The target is the probable chemoreceptor glutamine deamidase CheD 2 of Anaeromyxobacter dehalogenans.

Target sequence: MSLVTVGIGDLAVTGDPRAVIVTHGLGSCIALVAWDPGLRVGGMLHFQLPASALSPERALDAPGTFADTGIPLLFHRLYARGCRKEALVVKAAGGGSFNDRGGAFDIGRRNHAAMWRILRHARVAVVAEDVGGSRSRTVRLFLDSGRVTVQSGDQVAPL

Starting nanobody sequence: EVQLVESGGGLVKPGGSLRLSCAASGRTVSTNAMAWFRQAPGKEREFVSAILRSGLTFYADSVKGRFTISRDNAKNSLYLQMNSLRAEDTAVYYCAAEDDGSGFIFTGDSRYWGQGTLVTVSS

Predicted starting complex, target first:
Amino acid sequence: MSLVTVGIGDLAVTGDPRAVIVTHGLGSCIALVAWDPGLRVGGMLHFQLPASALSPERALDAPGTFADTGIPLLFHRLYARGCRKEALVVKAAGGGSFNDRGGAFDIGRRNHAAMWRILRHARVAVVAEDVGGSRSRTVRLFLDSGRVTVQSGDQVAPL
Amino acid sequence: EVQLVESGGGLVKPGGSLRLSCAASGRTVSTNAMAWFRQAPGKEREFVSAILRSGLTFYADSVKGRFTISRDNAKNSLYLQMNSLRAEDTAVYYCAAEDDGSGFIFTGDSRYWGQGTLVTVSS
Repeated sequence: MSLVTVGIGDLAVTGDPRAVIVTHGLGSCIALVAWDPGLRVGGMLHFQLPASALSPERALDAPGTFADTGIPLLFHRLYARGCRKEALVVKAAGGGSFNDRGGAFDIGRRNHAAMWRILRHARVAVVAEDVGGSRSRTVRLFLDSGRVTVQSGDQVAPL
Repeated sequence: EVQLVESGGGLVKPGGSLRLSCAASGRTVSTNAMAWFRQAPGKEREFVSAILRSGLTFYADSVKGRFTISRDNAKNSLYLQMNSLRAEDTAVYYCAAEDDGSGFIFTGDSRYWGQGTLVTVSS
């Protein structure tokens, strides 16, 4: 087993069946996971903010930080491995809210909305998600199967 | 209505260079994700390069290091500088635009397409 850790604003794509891609500490950030069961290639993006217009220079330096630059980058890397959009199984987790007031300060909600807007525009379905709430999450993609798990505290559930 | 017109194609020897241009209507280049695609005879149209509204650029592995995408917002034009050309680069090259900077333009889901310009790389 080979751990591939994805940090905030980062992504990874691999076809190594021994790999597990993992990202920790999802508060308001979202982990977007894509898996091609035919090619057995998978990827994970951990994005922090909904829109690159918030910091255009950061979008160039760390495009995985924003939904609108990180999501295209994730899919571009999957396509470079031979994946096709129609074959990808896409799942998401995170987007927690830590602000009781909601609204414009709810970055988790804004991240989730931005993800859906981008993916719907691209005609990409999200087949499972574990989003919202006020808990921190760890997400794992197992390359030997395409299985995705979400851990919060001691509880681990399939996604 | 968006119109895209490519130019700059032609016949070039292997190892040579060409610069493609795409003239766009309105303010398309500054407000959209822009891309180049190509289609060789008998093959599917394939992604070559893209530039998002943010300025982030993408390249197909087959052209990375040899091709450079750029834009000029004042001239509302998109460019592709093609260096170290190879026979396999022979294709009709298309300019494409998508009004959402979220950017699946490189999958061919673009809303707007040019008519194409032919590039032939041959001895």

All structures, and all judgements of whether a mutation helps or harms binding, are computed rather than measured.

Round 1 mutates the binder's CDR3, S to W at position 102 and G to V at position 103. The serine grazes target I118 and H121, and the glycine grazes target P72. The mutant's predicted binding is probably diminished. W102 hydrogen-bonds to target D68 and H121 and lies against R117 and I118, while V103 brushes H121. Binder Y59 and F106 lose contacts with target H76 and P72, respectively, suggesting that the added bulk shifts the binder.

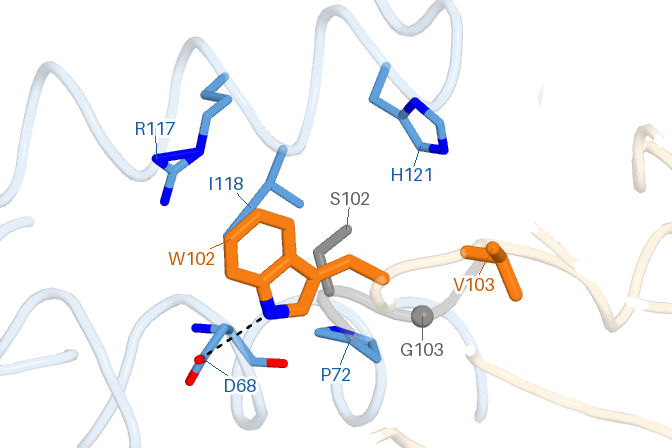
S102W and G103V near target D68, R117 and H121, with old side chains gray, new ones orange and target residues blue. These views use one predicted model apiece and draw its polar contacts as dashes; some don't hold up in repeat predictions, and the text doesn't count them.

Round 2 changes E to D at position 98 and D to P at position 100, both in CDR3. E98 has no stable partner, whereas D100 forms a salt bridge with target R117. Once these mutations are made, the binder is expected to grip far more loosely than the running best, still the starting design. D98 hydrogen-bonds to target H121, but proline cannot keep the salt bridge and may distort the loop.

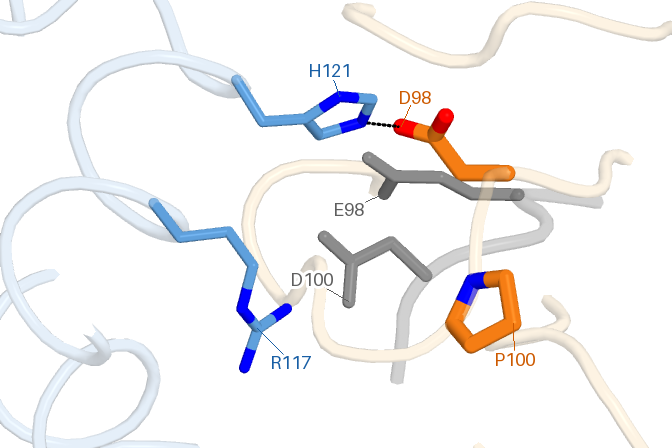
E98D and D100P beside target R117 and H121.

Round 3 pairs E to D at position 98 with G to L at position 101, neither previously in steady contact. These CDR3 mutations probably weaken modelled binding. D98 again bonds to target H121, and L101 rests on R117. Binder D100 now sits near target D68, so repulsion between the acids may contribute.

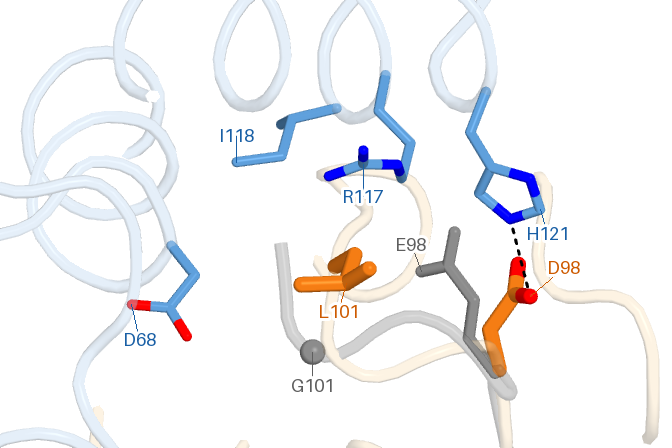
E98D and G101L near target D68, R117 and H121, with the old binder overlaid on the new pose.

Round 4 changes F to G at position 58, in CDR2, and D to H at position 100. F58 lies against target P72, L73 and H76, and D100 pairs with target R117. With these mutations, predicted affinity falls sharply. No reliable binding arrangement emerges, plausibly because an aromatic contact and a charge pair are removed together.

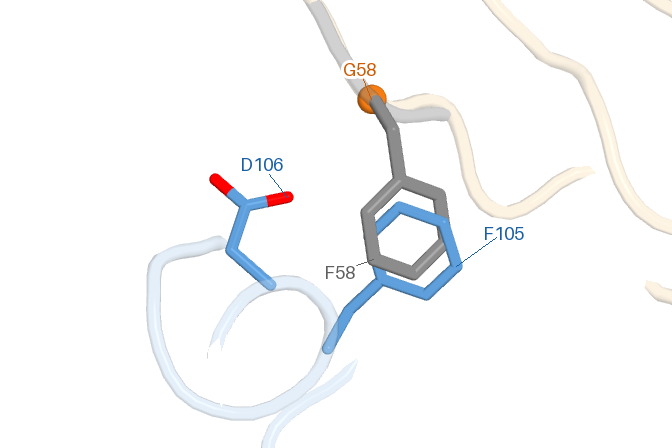
F58G with target F105 and D106, the old binder overlaid on the new pose.

Round 5 changes D to E at position 99 and G to L at position 108, CDR3 sites without steady contacts. The mutant's predicted binding is preserved, and the starting design remains the running best. L108 meets target Y79, but this extra hydrophobic contact apparently adds little.

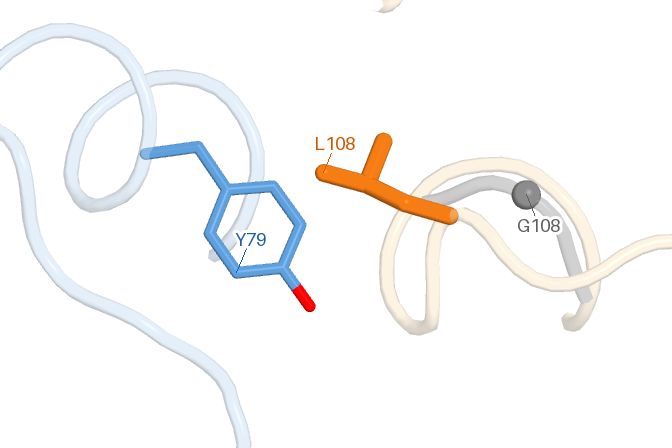
G108L beside target Y79.

Round 6 combines E to D at position 98 with R to D at position 111, also in CDR3. Neither original residue engages the target steadily. The binder is now expected to grip more tightly, and becomes the running best. Both aspartates hydrogen-bond to target H121, whose ring can donate to a carboxylate. D98 made that bond in two unsuccessful designs, so D111 or the pairing may be what matters.

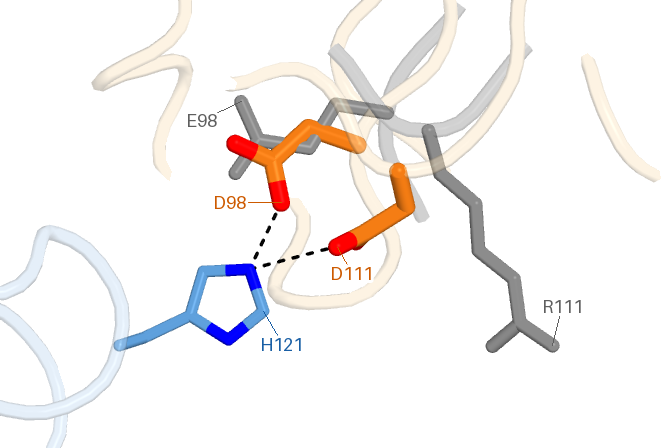
E98D and R111D beside target H121.

Round 7 changes G to I at position 55, in CDR2, and D to V at position 99. G55 grazes target L60, and D99 has no steady partner. The pair greatly weakens predicted binding. I55 settles against L60, but binder F58 leaves target P72, and binder F106 leaves target H76 and Y79. The new contact seems a poor exchange for this aromatic packing.

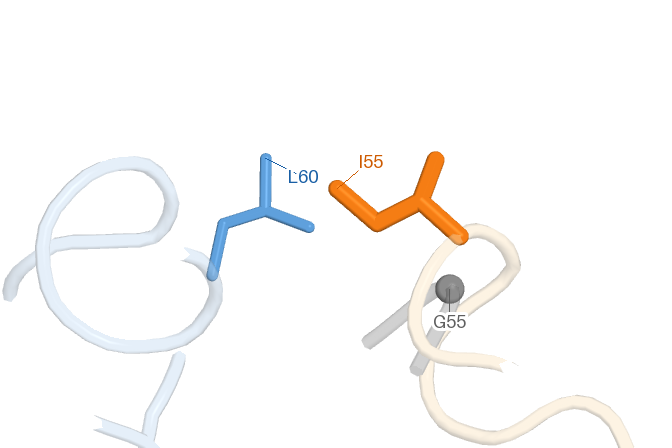
G55I beside target L60.

Round 8 changes L to N at position 52, G to Y at position 55 and G to W at position 103. Binder L52, in CDR2, rests on target T69 and P72, while the glycines skim L60 and P72, respectively. With these mutations, computed affinity falls steeply. The binder cannot be placed with confidence, so lost hydrophobic packing and crowding are only possible explanations.

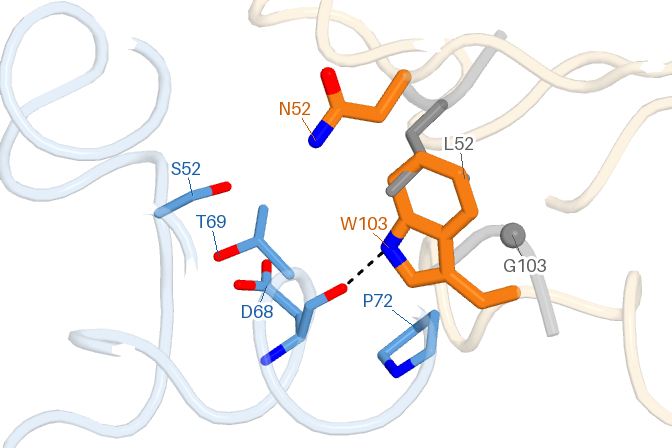
L52N and G103W with target S52, D68, T69 and P72.

Round 9 changes S to A at position 54, G to I at position 101 and F to N at position 104. S54, in CDR2, lightly touches target S52, A59, L60 and T69. In CDR3, G101 lacks a steady partner and F104 lies against target P72, F75, A122 and V124. The mutant's predicted binding is diminished. A54 remains peripheral, I101 meets target D68 and P72, and N104 hydrogen-bonds to target K85 and the H121 backbone. Packing lost by binder L56, F58 and T107 may outweigh these gains.

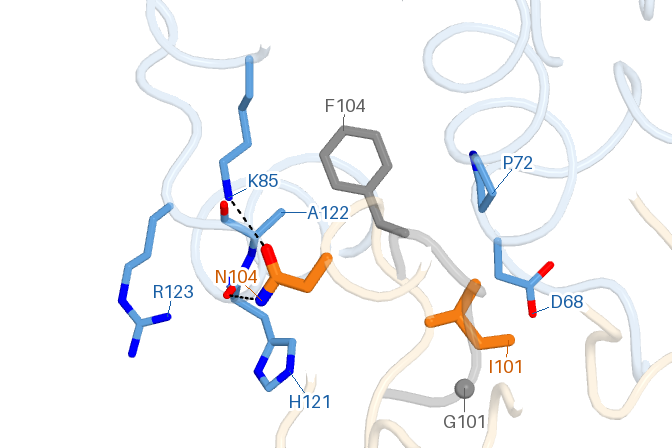
G101I and F104N near target D68, P72, K85 and H121, with the old binder overlaid on the new pose.

Round 10 changes S to V at position 54, D to E at position 100 and F to N at position 104. S54 and F104 have the contacts just described, and D100 rests on target H121 in the running best. Once mutated, the binder is expected to hold the target more tightly, and all three mutations are carried forward. V54 fits against target S52, P56 and A59, E100 forms a salt bridge with target R117, and N104 bonds to the target's H121 backbone. Valine's nonpolar bulk and glutamate's longer reach may both help, though neither is tested alone.

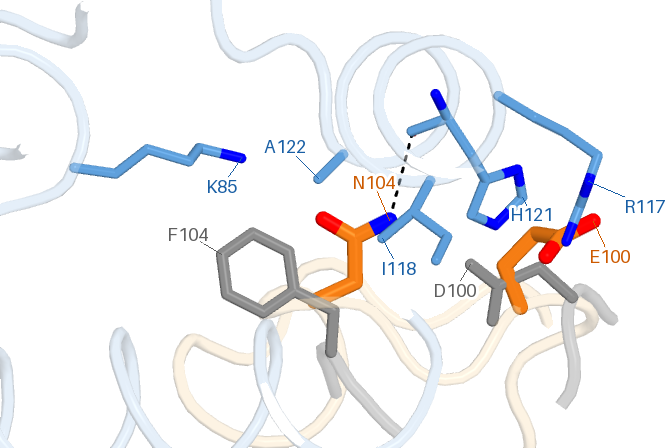
D100E and F104N near target R117, H121 and A122, with the old binder overlaid on the new pose.

Round 11 changes V to A at position 54, which contacts target S52, P56 and A59, and D to E at position 99, which grazes target H121. The pair leaves predicted binding about as it is and is not kept. A54 makes only light contact and binder D98 loses its H121 bond, but new bonds from binder N32 and S102 to the target backbone may compensate.

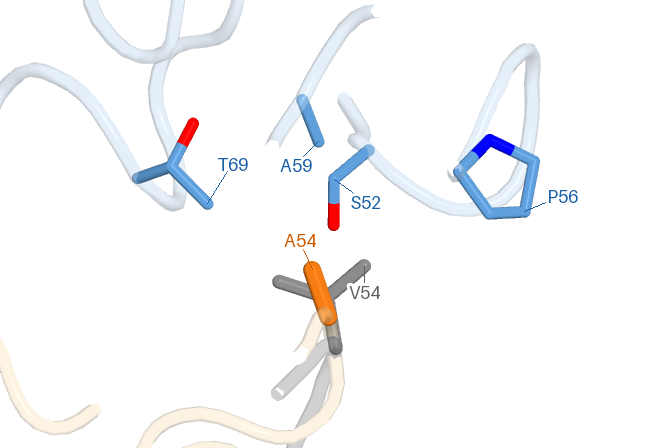
V54A beside target S52, P56, A59 and T69.

Round 12 changes V to S at position 54 and N to F at position 104. The valine sits against target S52, P56 and A59, and the asparagine engages target H121 and A122. With these reversions, predicted affinity falls. S54 only skims the surface, F104 finds no steady partner, and binder D109 loses its salt bridge with target K85. The remodelled loop may no longer seat phenylalanine well, although serine could share the blame.

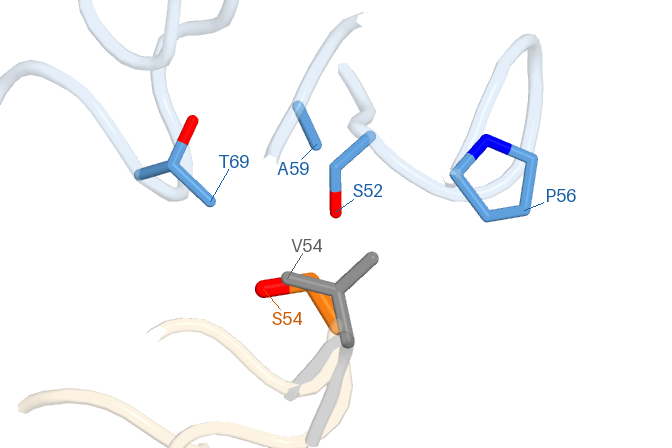
V54S beside target S52, P56, A59 and T69.

Round 13 changes D to E at position 99, which grazes target H121, and G to N at position 101, which grazes target D68 and P72. The mutant's predicted binding is enhanced, making it the running best. N101 lies against target D68 and hydrogen-bonds to its backbone, while binder E100 gains target I118 and binder N104 bonds to target K85. E99 still makes little contact, so the small polar amide at 101 is the likelier contributor.

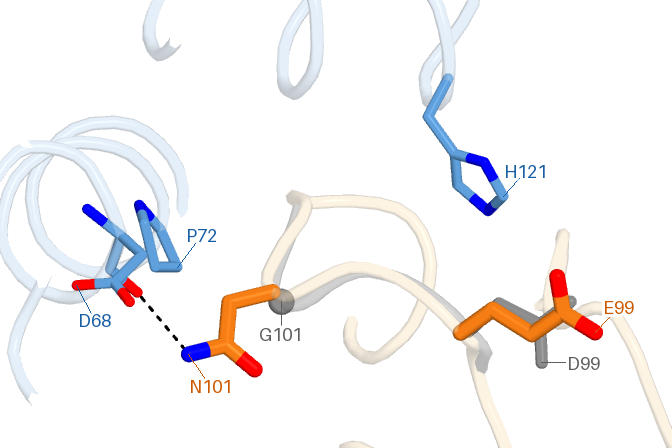
D99E and G101N near target D68, P72 and H121.

Round 14 changes G to Y at position 55 and G to M at position 103. The first glycine brushes target L60, and the second brushes Y79 and A122. The resulting binder is expected to grip about as tightly as the running best, which is retained. Y55 hardly engages, while M103 fills a hydrophobic target patch including I71, F75 and V124. Losing the contacts of binder N104 with target K85 and binder V54 with target A59 may cancel the benefit.

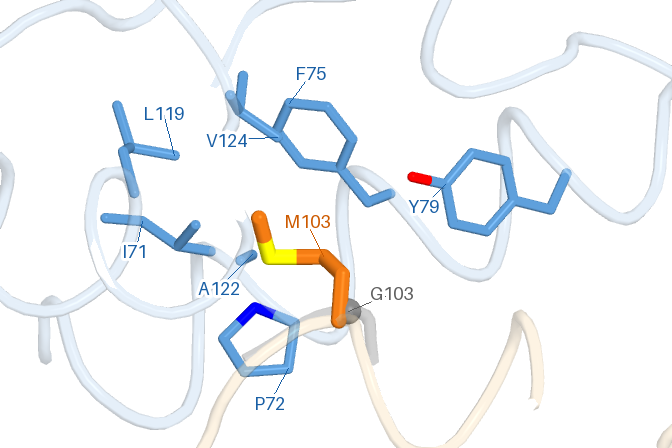
G103M among target I71, P72, F75, Y79, A122 and V124.

Round 15 changes N to Y at position 101, which bonds to target D68, and T to W at position 107, which rests on target Y79. These CDR3 mutations greatly weaken modelled binding. W107 spreads across target F75, Y79, K85, A122 and V124, but Y101 lacks the backbone bond, and binder V54 and E100 lose packing. The large rings may push the binder out of register.

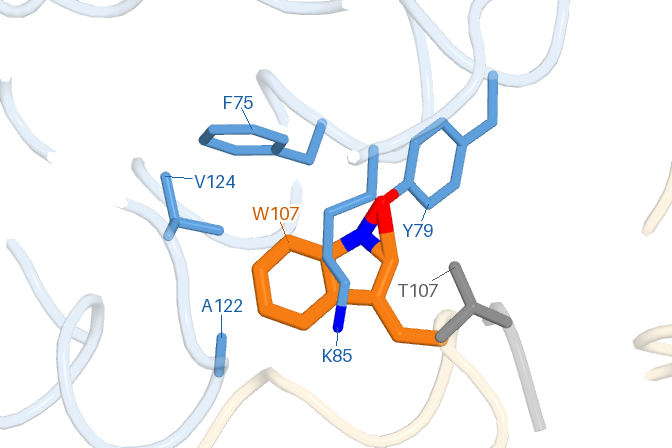
T107W among target F75, Y79, K85, A122 and V124.

Round 16 changes E to I at position 100 and D to L at position 109, CDR3 acids that pair with target R117 and K85, respectively. With these mutations, predicted affinity drops far below that of the running best. I100 still touches target I118 and H121, but both salt bridges disappear, as do the bonds from binder N104 and D111 to H121. Nonpolar contact apparently cannot replace this polar network.

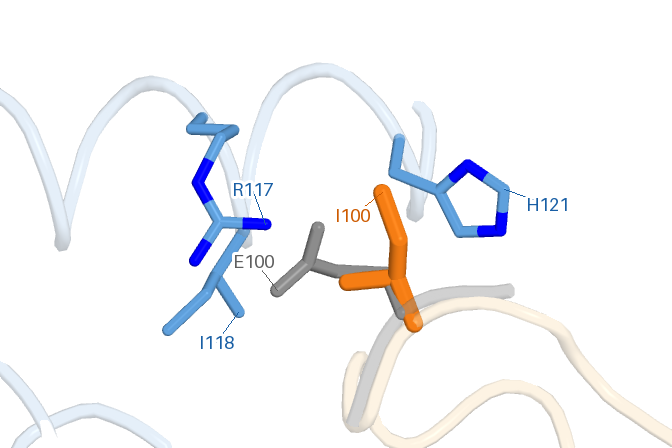
E100I beside target R117, I118 and H121.

The best design overall comes from round 13. It carries V54, D98, E99, E100, N101, N104 and D111, has a confidently modelled interface, and is predicted to bind far better than the starting design.

Final sequence: EVQLVESGGGLVKPGGSLRLSCAASGRTVSTNAMAWFRQAPGKEREFVSAILRVGLTFYADSVKGRFTISRDNAKNSLYLQMNSLRAEDTAVYYCAADEENSGNIFTGDSDYWGQGTLVTVSS

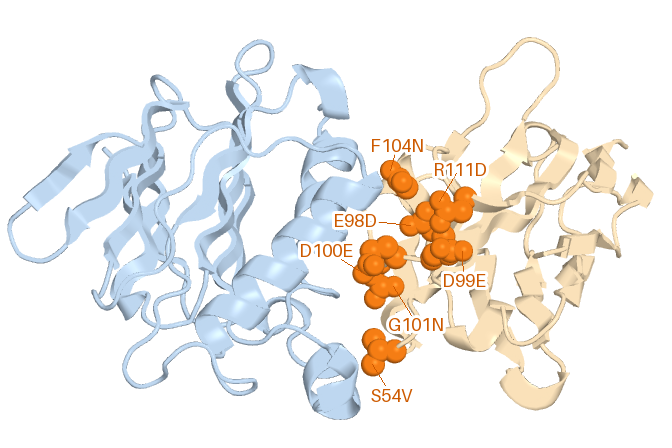
The final complex, with the target pale blue, the binder pale orange and side chains that differ from the start as orange spheres.

Against this target, the predictions favor an acidic, polar CDR3 beside well-seated hydrophobic contacts. Binder E100 and D109 pair with target R117 and K85, and binder D98 and D111 hydrogen-bond to target H121. Asparagines at binder positions 101 and 104 reach the target backbone at D68 and H121. In CDR2, the aliphatic L52, V54 and L56 cover the target around P56, L60 and T69, while the binder's aromatic F58 and F106 lie along the target helix bearing H76.

Because mutations are always tested together, preferences at single positions remain inferences. The predictions disfavor removing the acid at binder position 100, placing large hydrophobic residues at 101, and stripping nonpolar side chains from 52 or 58. They also give no advantage to added bulk at 55, 102, 103, 107 or 108, even where it creates new contacts.